Side-chain swaps in an antibody Fv modelled against a GIN domain-containing protein

The target is a GIN domain-containing protein from Xanthomonadaceae, and the sequence used may represent one domain of it. Its site consists of aspartate-rich strands bordered by loops.

Target sequence: LVGSGDLKAREVHGAAEVAKVQSGEIKLHGVAGNIKIGTIGSGDVDIRDVQGNVNVESVASGALNVRKVRGDLSVAHKGSGDIDVSEVSGSTRVPTDK

Starting Fv: VH: QVQLVQSGAEVKKPGASVKVSCKASGYTFIYSNMHWVRQAPGQGLEWIGKIWNLSGETHFNQKFEDRATLTVDRSTSTVYMELSSLRSEDTAVYYCAKRDTGALAYWGQGTTVTVSS VL: DIQMTQSPSSLSASVGDRVTITCRTSGNVHSKLAWYQQKPGKAPKLLIYNANTLQDAVPSRFSGSGSGTDYTLTISSLQPEDFATYYCQHYGNHPWTFGGGTKVEIK

This is the structural model for those sequences.
Amino acid sequence: LVGSGDLKAREVHGAAEVAKVQSGEIKLHGVAGNIKIGTIGSGDVDIRDVQGNVNVESVASGALNVRKVRGDLSVAHKGSGDIDVSEVSGSTRVPTDK
Amino acid sequence: QVQLVQSGAEVKKPGASVKVSCKASGYTFIYSNMHWVRQAPGQGLEWIGKIWNLSGETHFNQKFEDRATLTVDRSTSTVYMELSSLRSEDTAVYYCAKRDTGALAYWGQGTTVTVSS
Amino acid sequence: DIQMTQSPSSLSASVGDRVTITCRTSGNVHSKLAWYQQKPGKAPKLLIYNANTLQDAVPSRFSGSGSGTDYTLTISSLQPEDFATYYCQHYGNHPWTFGGGTKVEIK
């Protein structure tokens, strides 16, 4: 389902899944499971303190900030937006093409 | 902690080029972007462009696209901004800056470039 | 390009005053708007991002509001250290642009 950004995004026990972030802001801090995000349009996503993996399908013109992930991080597609990733214990896969 | 340390002041003649360095530390440099902003004396701020440190992909303000070059040395965590065909109106303080969640949260100390004959 | 019209260009105020600075954009920036404070000889300091989110360690007397094309920075009770120049900036699309600045001076 399509979701607009929302400041109240706290997932404590399980996984978090967001199909689409249009223009809003999403903060996912302290997540025990995996995070899956479909498309980040012009919105901003801040992900911190994740026990599982983080998978993001697409980042268009918005921003993706990811910090402290015990599993793997993947981003399949990147447009003109900014990606900022640090402290990933597993593998990090982000686009290298233009 | 995130630090951005820039090269020292430059004095150049019109027509020359200048290359300003920005050495980053305190974060995973290659998975981040670096932005460049300048400020002429007594004037406001002007965005020059950005580079994605992993691939070297750039986006510029079209005002600078023909004269500005951004490059990255991943082994030293350093980004370079070069401006060619300098004019007196290019006299400014040049900043590198790093985005955090939404905006430019970390700034270098600035590099003064003076263009005079 | 999105143009940023900042008002006023300067103002004089006393410690304790409520100060309001506005930023109007020529196109919708979808709340991708930041406010910076700059003192002479220093790099800009980020105060507010995403229109209304306070950057870490910034005093709560600073607040931001607005959406679409109209945004406001408010200082609820001006302090001596708040005399500076303030800039708005959008990051909704390329190129990123800054407002012309608002200089806040002591009365």
């Amino acid at each position: 389902l399509v979701g607009s950004g929302d400041l109240k995004a706290r997932e404590v026990h399980g996984a978090a899944e967001v199909a689409k972030v249009q223009s809003g802001e999403i903060k996912l801090h302290g997540v025990a499971g995996n995070i899956k995000i479909g498309t980040i349009g012009s919105g901003d996503v801040d992900i911190r303190d994740v026990q599982g993996n983080v998978n993001v399908e697409s980042v268009a013109s918005g921003a993706l900030n990811v910090r402290k992930v015990r599993g793997d991080l993947s981003v399949a597609h990147k447009g003109s937006g900014d990606i900022d990733v640090s402290e990933v214990s597993g593998s990090t896969r982000v686009p290298t093409d233009k | 902690q995130v630090q951005l340390v820039q090269s020292g002041a430059e004095v150049k003649k019109p027509g020359a080029s200048v290359k300003v360095s920005c050495k980053a530390s305190g974060y995973t440099f290659i998975y981040s972007n670096m932005h460049w902003v300048r400020q002429a004396p007594g004037q406001g701020l002007e965005w020059i462009g950005k580079i994605w440190n992993l691939s070297g992909e750039t986006h510029f303000n079209q005002k600078f696209e023909d004269r500005a070059t951004l490059t990255v040395d991943r082994s030293t965590s350093t980004v370079y901004m070069e401006l060619s065909s300098l004019r007196s109106e290019d006299t400014a303080v040049y900043y590198c800056a790093k985005r955090d969640t939404g905006a430019l949260a970390y700034w270098g100390q600035g590099t003064t470039v003076t263009v005079s004959s | 390009d999105i143009q940023m019209t900042q008002s006023p260009s300067s103002l004089s105020a006393s410690v304790g005053d409520r100060v309001t600075i506005t930023c109007r954009t020529s196109g919708n920036v979808h709340s991708k708007l930041a406010w910076y404070q700059q003192k002479p000889g220093k790099a800009p300091k980020l105060l507010i991002y995403n229109a209304n989110t306070l950057q870490d360690a910034v005093p709560s007397r600073f607040s931001g509001s607005g959406s679409g094309t109209d945004y406001t920075l408010t200082i609820s009770s001006l302090q001596p250290e708040d005399f500076a120049t303030y800039y708005c900036q959008h990051y909704g699309n390329h190129p990123w642009t800054f407002g012309g600045g608002t200089k806040v001076e002591i009365k």

Residues are numbered sequentially along each chain, not by an antibody convention. The target's strands present D44, D46, D82 and D84 alongside N65, I83 and V85, while its loops contribute S42, K78, S80 and the stretch from T92 to K98. All structures and binding outcomes below are computed, not measured. Each trial modifies the baseline, meaning the best design so far, and is compared with it.

Trial 1. The swaps are heavy-chain I30T+N33A+D100L and light-chain W96F. Heavy-chain I30 has no stable target contact, N33 rests against target D82 and hydrogen-bonds to the I83 backbone, and the D100 backbone bonds to target N65. Light-chain W96 grazes target D82. The variant's predicted affinity for the target decreases sharply, and the starting design remains the baseline. No reliable complex is obtained. Removing the polar side chain of heavy-chain N33 may contribute, but the four effects cannot be separated.

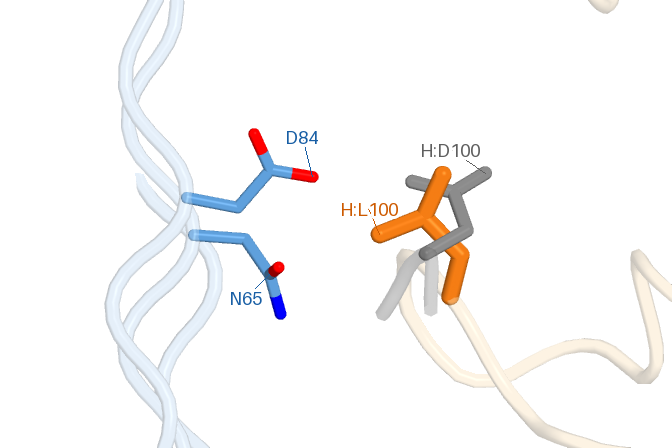
Heavy-chain D100L near target N65 and D84, with the old side chain gray, the new one orange and target residues blue. The close-ups each come from a single predicted structure, whose polar contacts are dashed; the text counts only contacts that most of the models share.

Trial 2. Heavy-chain T101P alters a CDR-H3 threonine that lies against target D46 and hydrogen-bonds through its backbone to target N65. The binder carrying T101P is predicted to outperform the baseline in binding, and the swap is kept. Proline sits against both target residues, without the hydrogen bond. Its ring may steady the loop in a shape that fits these strands.

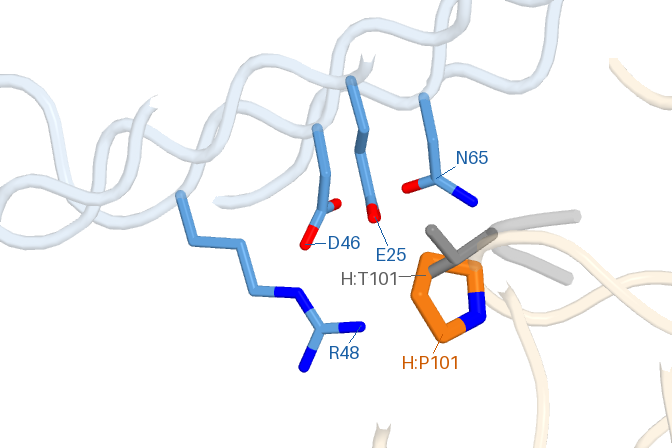
Heavy-chain T101P with target E25, D46, R48 and N65.

Trial 3. Heavy-chain T28S+Y31F+S55D+R99Q spans all three heavy-chain CDRs. T28 contacts target S86, and S55 brushes target T96. Y31 lies against target V85, T92 and V94 and shares a backbone hydrogen bond with V85, while R99 forms salt bridges with target D44 and D82. Carrying these swaps, the binder is severely impaired in predicted binding, so the baseline stands. The variant cannot be placed with confidence. Glutamine lacks the charge that pairs with the aspartates, a plausible cause that this combination does not isolate.

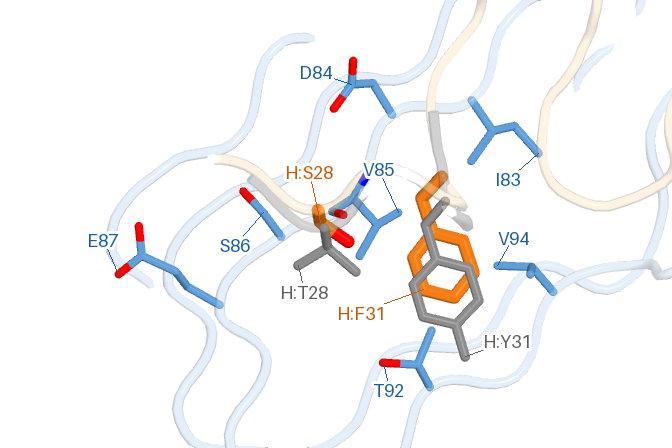
Heavy-chain Y31F and T28S, laid onto the earlier design's pose, with target I83 through E87, T92 and V94.

Trial 4. Heavy-chain S32P is paired with light-chain T53L. The serine hydrogen-bonds to target D84, and the threonine only skims target K8, E25 and K27. Computed binding trails that of the baseline by a wide margin, and neither swap is kept. The binding geometry is unresolved. Proline removes a hydroxyl and restricts the backbone, which could disturb CDR-H1, although the leucine may also matter.

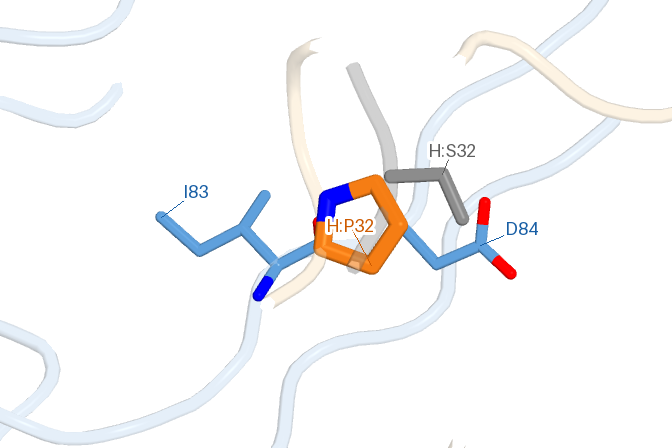
Heavy-chain S32P beside target I83 and D84.

Trial 5. Heavy-chain Y31T+L54H replaces the tyrosine lying across target V85, T92 and V94 and the CDR-H2 leucine touching target T96. The pair may render the binder far less potent than the baseline, according to the prediction, and is dropped. No dependable arrangement emerges. Both swaps reduce hydrophobic surface facing the same target loop, which might weaken packing there.

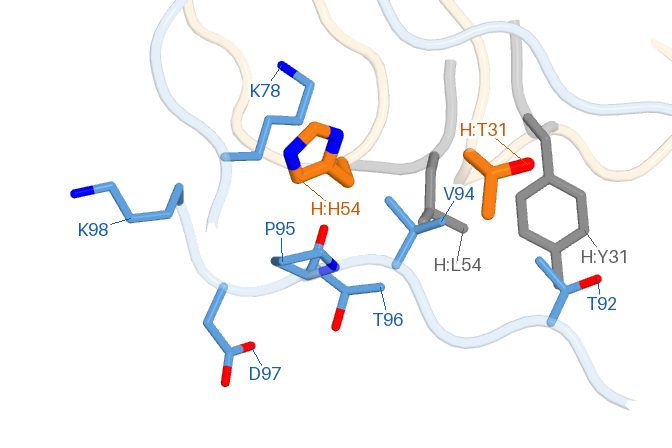
Heavy-chain Y31T and L54H with target K78, T92 and V94 through K98.

Trial 6. Heavy-chain T28L+P101Y changes the threonine next to target S86 and the proline against target D46 and N65. With these swaps, the modelled complex seems much more loosely bound, and the baseline is retained. The new contacts cannot be assigned. Tyrosine may be too bulky for the proline's place or may relax the loop, but leucine's share is unknown.

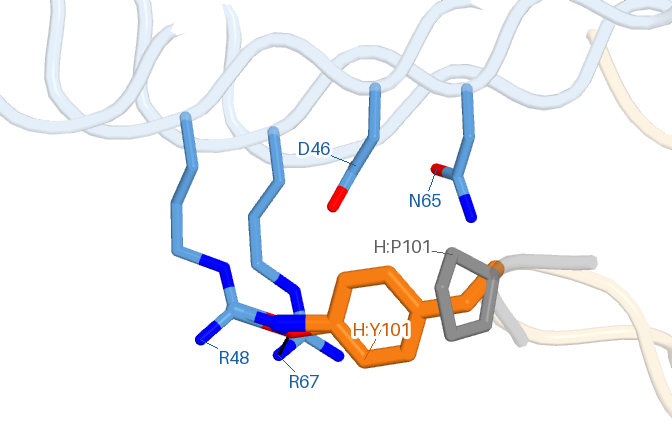
Heavy-chain P101Y with target D46, R48, N65 and R67.

Trial 7. Heavy-chain I30T is now made alone, at a CDR-H1 position with no persistent target contact. The variant's predicted affinity falls steeply, and the swap is discarded. Threonine likewise makes no lasting contact, but other residues shift. Heavy-chain W52 leaves target I83 for V94 and P95, and the heavy-chain N33 backbone gains a bond to target D84. Heavy-chain K98 loses both its salt bridge to target D84 and its proximity to the like-charged target R67. Isoleucine may support the loop indirectly, though these mixed changes do not explain so large a loss.

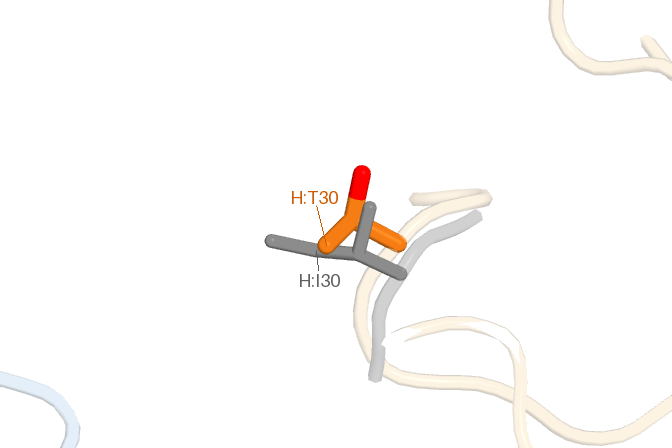
Heavy-chain I30T, with no target residue close enough to be drawn.

Trial 8. Heavy-chain L54P accompanies light-chain G92Y. The leucine contacts target T96, whereas the CDR-L3 glycine has no regular partner on the target. The binder carrying both is predicted to outperform the baseline and replaces it. Proline lightly meets target V94, P95 and T96, and tyrosine settles against target S42. Heavy-chain W52 gains contact with target V94 and a hydrogen bond to the P95 backbone. Target D84 gains a bond to the heavy-chain N33 backbone and loses one to heavy-chain S32. A reshaped CDR-H2, added light-chain surface or both could account for the improvement.

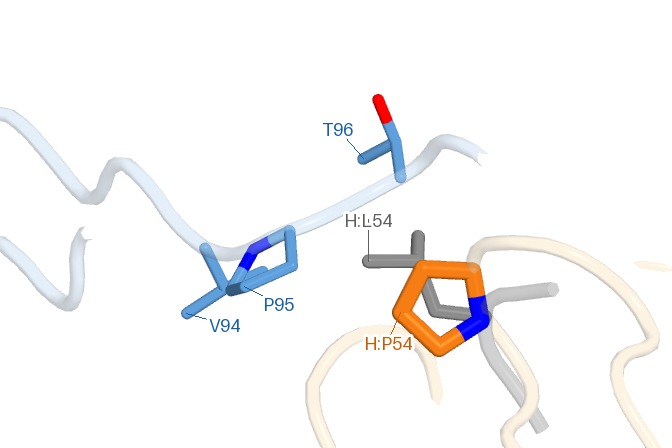
Heavy-chain L54P beside target V94, P95 and T96.

Trial 9. Heavy-chain Y31I puts a branched aliphatic residue where the aromatic one meets target V85, T92 and V94. Carrying Y31I, the binder is impaired in predicted binding relative to the baseline, so tyrosine stays. Isoleucine keeps the same partners and the backbone hydrogen bond to target V85, leaving the decline unexplained by contacts.

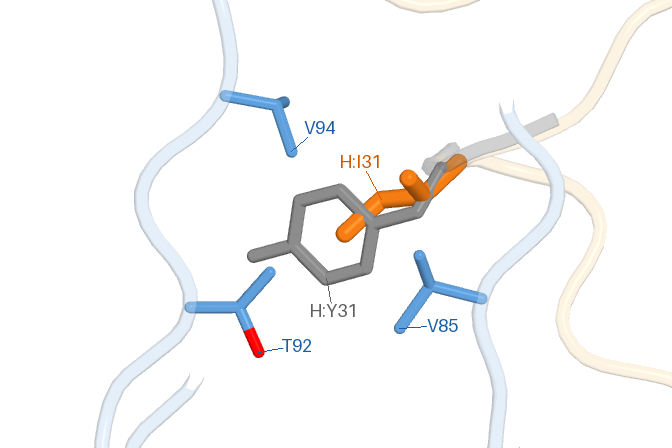
Heavy-chain Y31I with target V85, T92 and V94.

Trial 10. Light-chain Y92V shortens the side chain resting on target S42. Computed binding resembles that of the baseline, which stays unchanged. Valine makes only glancing contact with target S42 and S61, suggesting that close aromatic packing is dispensable here.

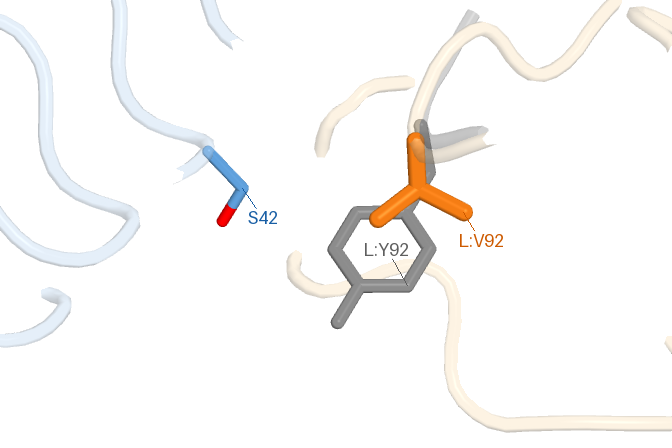
Light-chain Y92V next to target S42.

Trial 11. Heavy-chain T28S+N53S+S55N is combined with light-chain H30Y. Heavy-chain T28 and S55 contact target S86 and T96, respectively, while heavy-chain N53 has no steady partner. Light-chain H30 just reaches target S23. The combination may render the binder more potent in the prediction, and it becomes the baseline. Heavy-chain S28 still meets target S86, and heavy-chain S53 remains unengaged. Heavy-chain N55 lies against target T96 and K98, hydrogen-bonding to the T96 backbone and, through its own backbone, to K98. Light-chain Y30 rests on target S23. Elsewhere, heavy-chain N33 adds a bond to target D84, and heavy-chain W52 moves its hydrogen bond from the target P95 backbone to that of I83 while leaning against P95. The asparagine amide may help secure the target loop, but no swap can be credited individually.

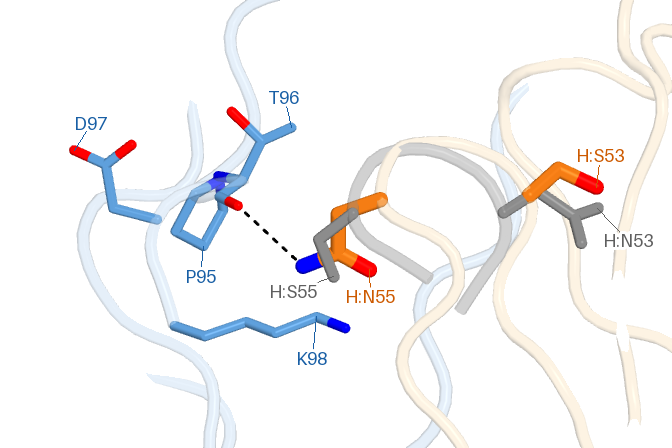
Heavy-chain S55N and N53S with target P95, T96, D97 and K98.

Trial 12. Heavy-chain N33D+N55K introduces charge at two asparagines. The first contacts target D82 and hydrogen-bonds to I83 and D84, and the second bonds to target T96 and K98. With both swaps, the modelled complex seems far more loosely bound, and the baseline holds. No trustworthy placement results. An aspartate beside target D82 and D84 would probably be repelled, as might a lysine beside target K98.

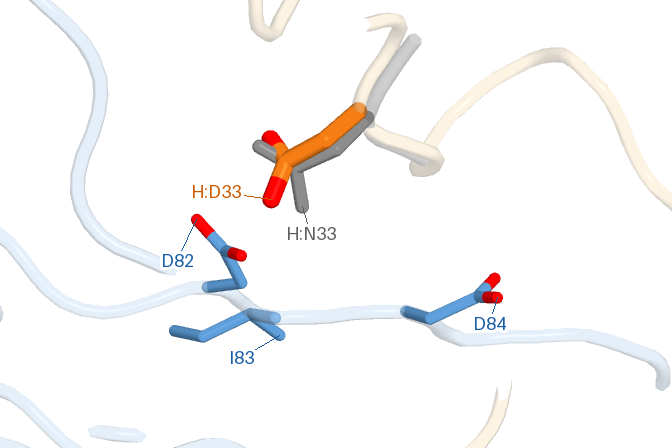
Heavy-chain N33D with target D82, I83 and D84.

Trial 13. Heavy-chain R99P+G102T changes the CDR-H3 arginine that bridges target D44 and D82, together with a glycine grazing D44. The variant's predicted affinity decreases greatly, and both swaps are dropped. Its orientation on the target is uncertain. Lost charge pairing is a likely contributor, and either swap could also distort the loop.

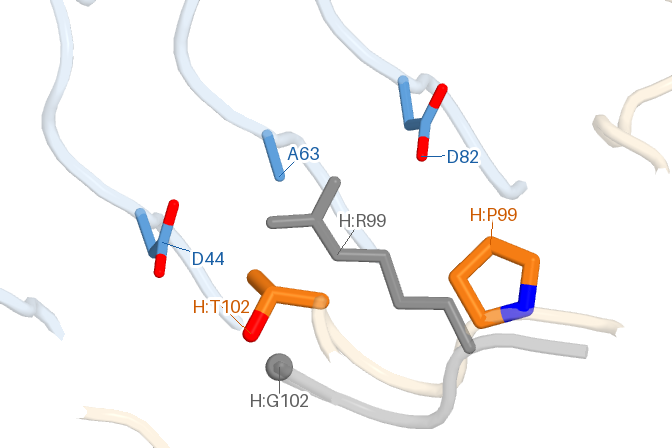
Heavy-chain R99P and G102T with target D44, A63 and D82.

Trial 14. Heavy-chain Y31V places a small hydrophobic residue where tyrosine contacts target V85, T92 and V94. The binder carrying Y31V is predicted to match the baseline in binding, and tyrosine is retained. Valine touches target I83, V85 and V94 and preserves the backbone bond to V85. Heavy-chain P54 loses contact with target V94, and light-chain K32 with target G24 and G43. An aromatic ring thus appears unnecessary here. The contacts do not show why valine is tolerated when isoleucine, on an earlier baseline, is not.

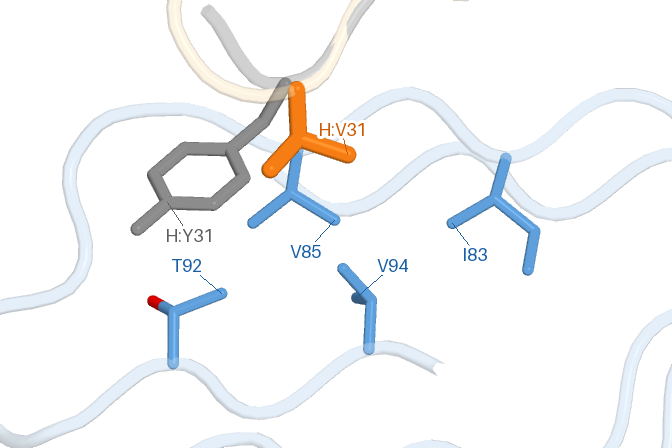
Heavy-chain Y31V with target I83, V85, T92 and V94.

Trial 15. The swaps are heavy-chain Y31K+W52R+P54S+R99Y. Y31 meets target V85, T92 and V94, and W52 lies against target K78, I83, V94 and P95 while bonding to the I83 backbone. P54 touches target V94, and R99 pairs with target D44 and D82. Carrying all four, the binder is strongly impaired in predicted binding, and the baseline stands. The model gives no reliable interface. Placing charges against hydrophobic residues while removing one from the aspartates could explain this, although individual effects are unknown.

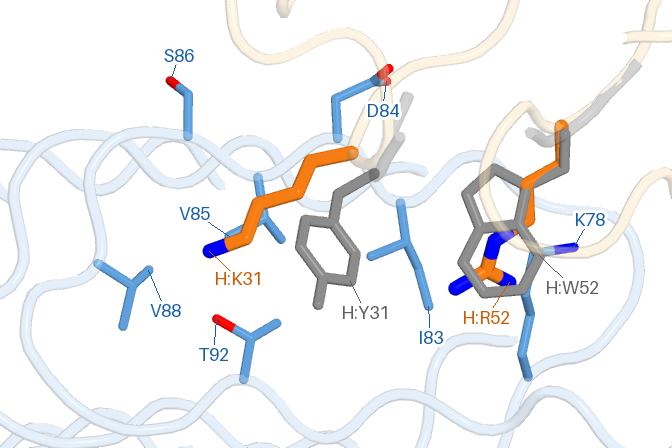
Heavy-chain W52R and Y31K, laid onto the earlier design's pose, with target K78, I83 through S86, V88 and T92.

The best design overall comes from trial 11 and carries heavy-chain T28S+N53S+L54P+S55N+T101P and light-chain H30Y+G92Y. Its interface is modelled with confidence, and it is predicted to bind far better than the starting Fv.

Final Fv: VH: QVQLVQSGAEVKKPGASVKVSCKASGYSFIYSNMHWVRQAPGQGLEWIGKIWSPNGETHFNQKFEDRATLTVDRSTSTVYMELSSLRSEDTAVYYCAKRDPGALAYWGQGTTVTVSS VL: DIQMTQSPSSLSASVGDRVTITCRTSGNVYSKLAWYQQKPGKAPKLLIYNANTLQDAVPSRFSGSGSGTDYTLTISSLQPEDFATYYCQHYYNHPWTFGGGTKVEIK

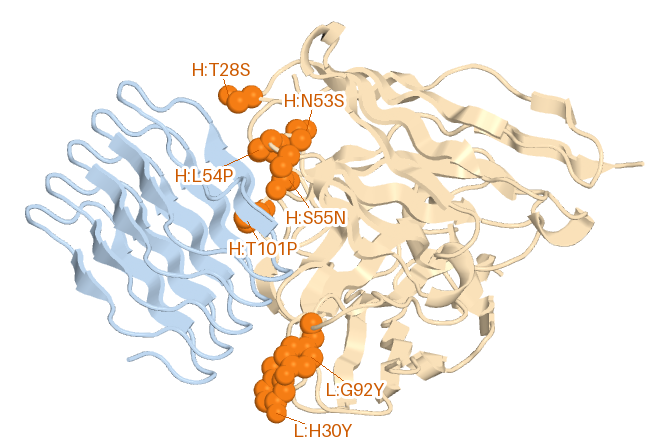
The whole final complex, with the target pale blue, the binder pale orange and side chains that differ from the start as orange spheres.

The predictions favor positive charges and hydrogen-bond donors facing the target's acidic strands. Heavy-chain R99 bridges target D44 and D82, supported by light-chain K32 at D44 and heavy-chain K50 and H35 at D82. The neutral heavy-chain N33 bonds to target I83 and D84. Acidic binder residues sit opposite basic ones, with heavy-chain E57 at target K78 and heavy-chain D100 at target R48 and R67. These roles rest mainly on modelled contacts, since none of these positions is swapped alone.

Around target I83, V85 and V94, the favored design uses heavy-chain W52 and Y31, where valine performs comparably to the tyrosine. Proline at heavy-chain 101 is the only individually isolated gain. Heavy-chain P54 and N55 and light-chain Y30 belong to favorable combinations, and light-chain 92 accepts tyrosine or valine.

The predictions disfavor heavy-chain Y31I and especially I30T, even though position 30 makes no stable target contact. With less certainty, because the evidence comes from combined swaps, they also disfavor removing heavy-chain R99, placing like charges opposite each other, adding charge against the hydrophobic patch, and introducing proline at heavy-chain 32 or tyrosine at heavy-chain 101.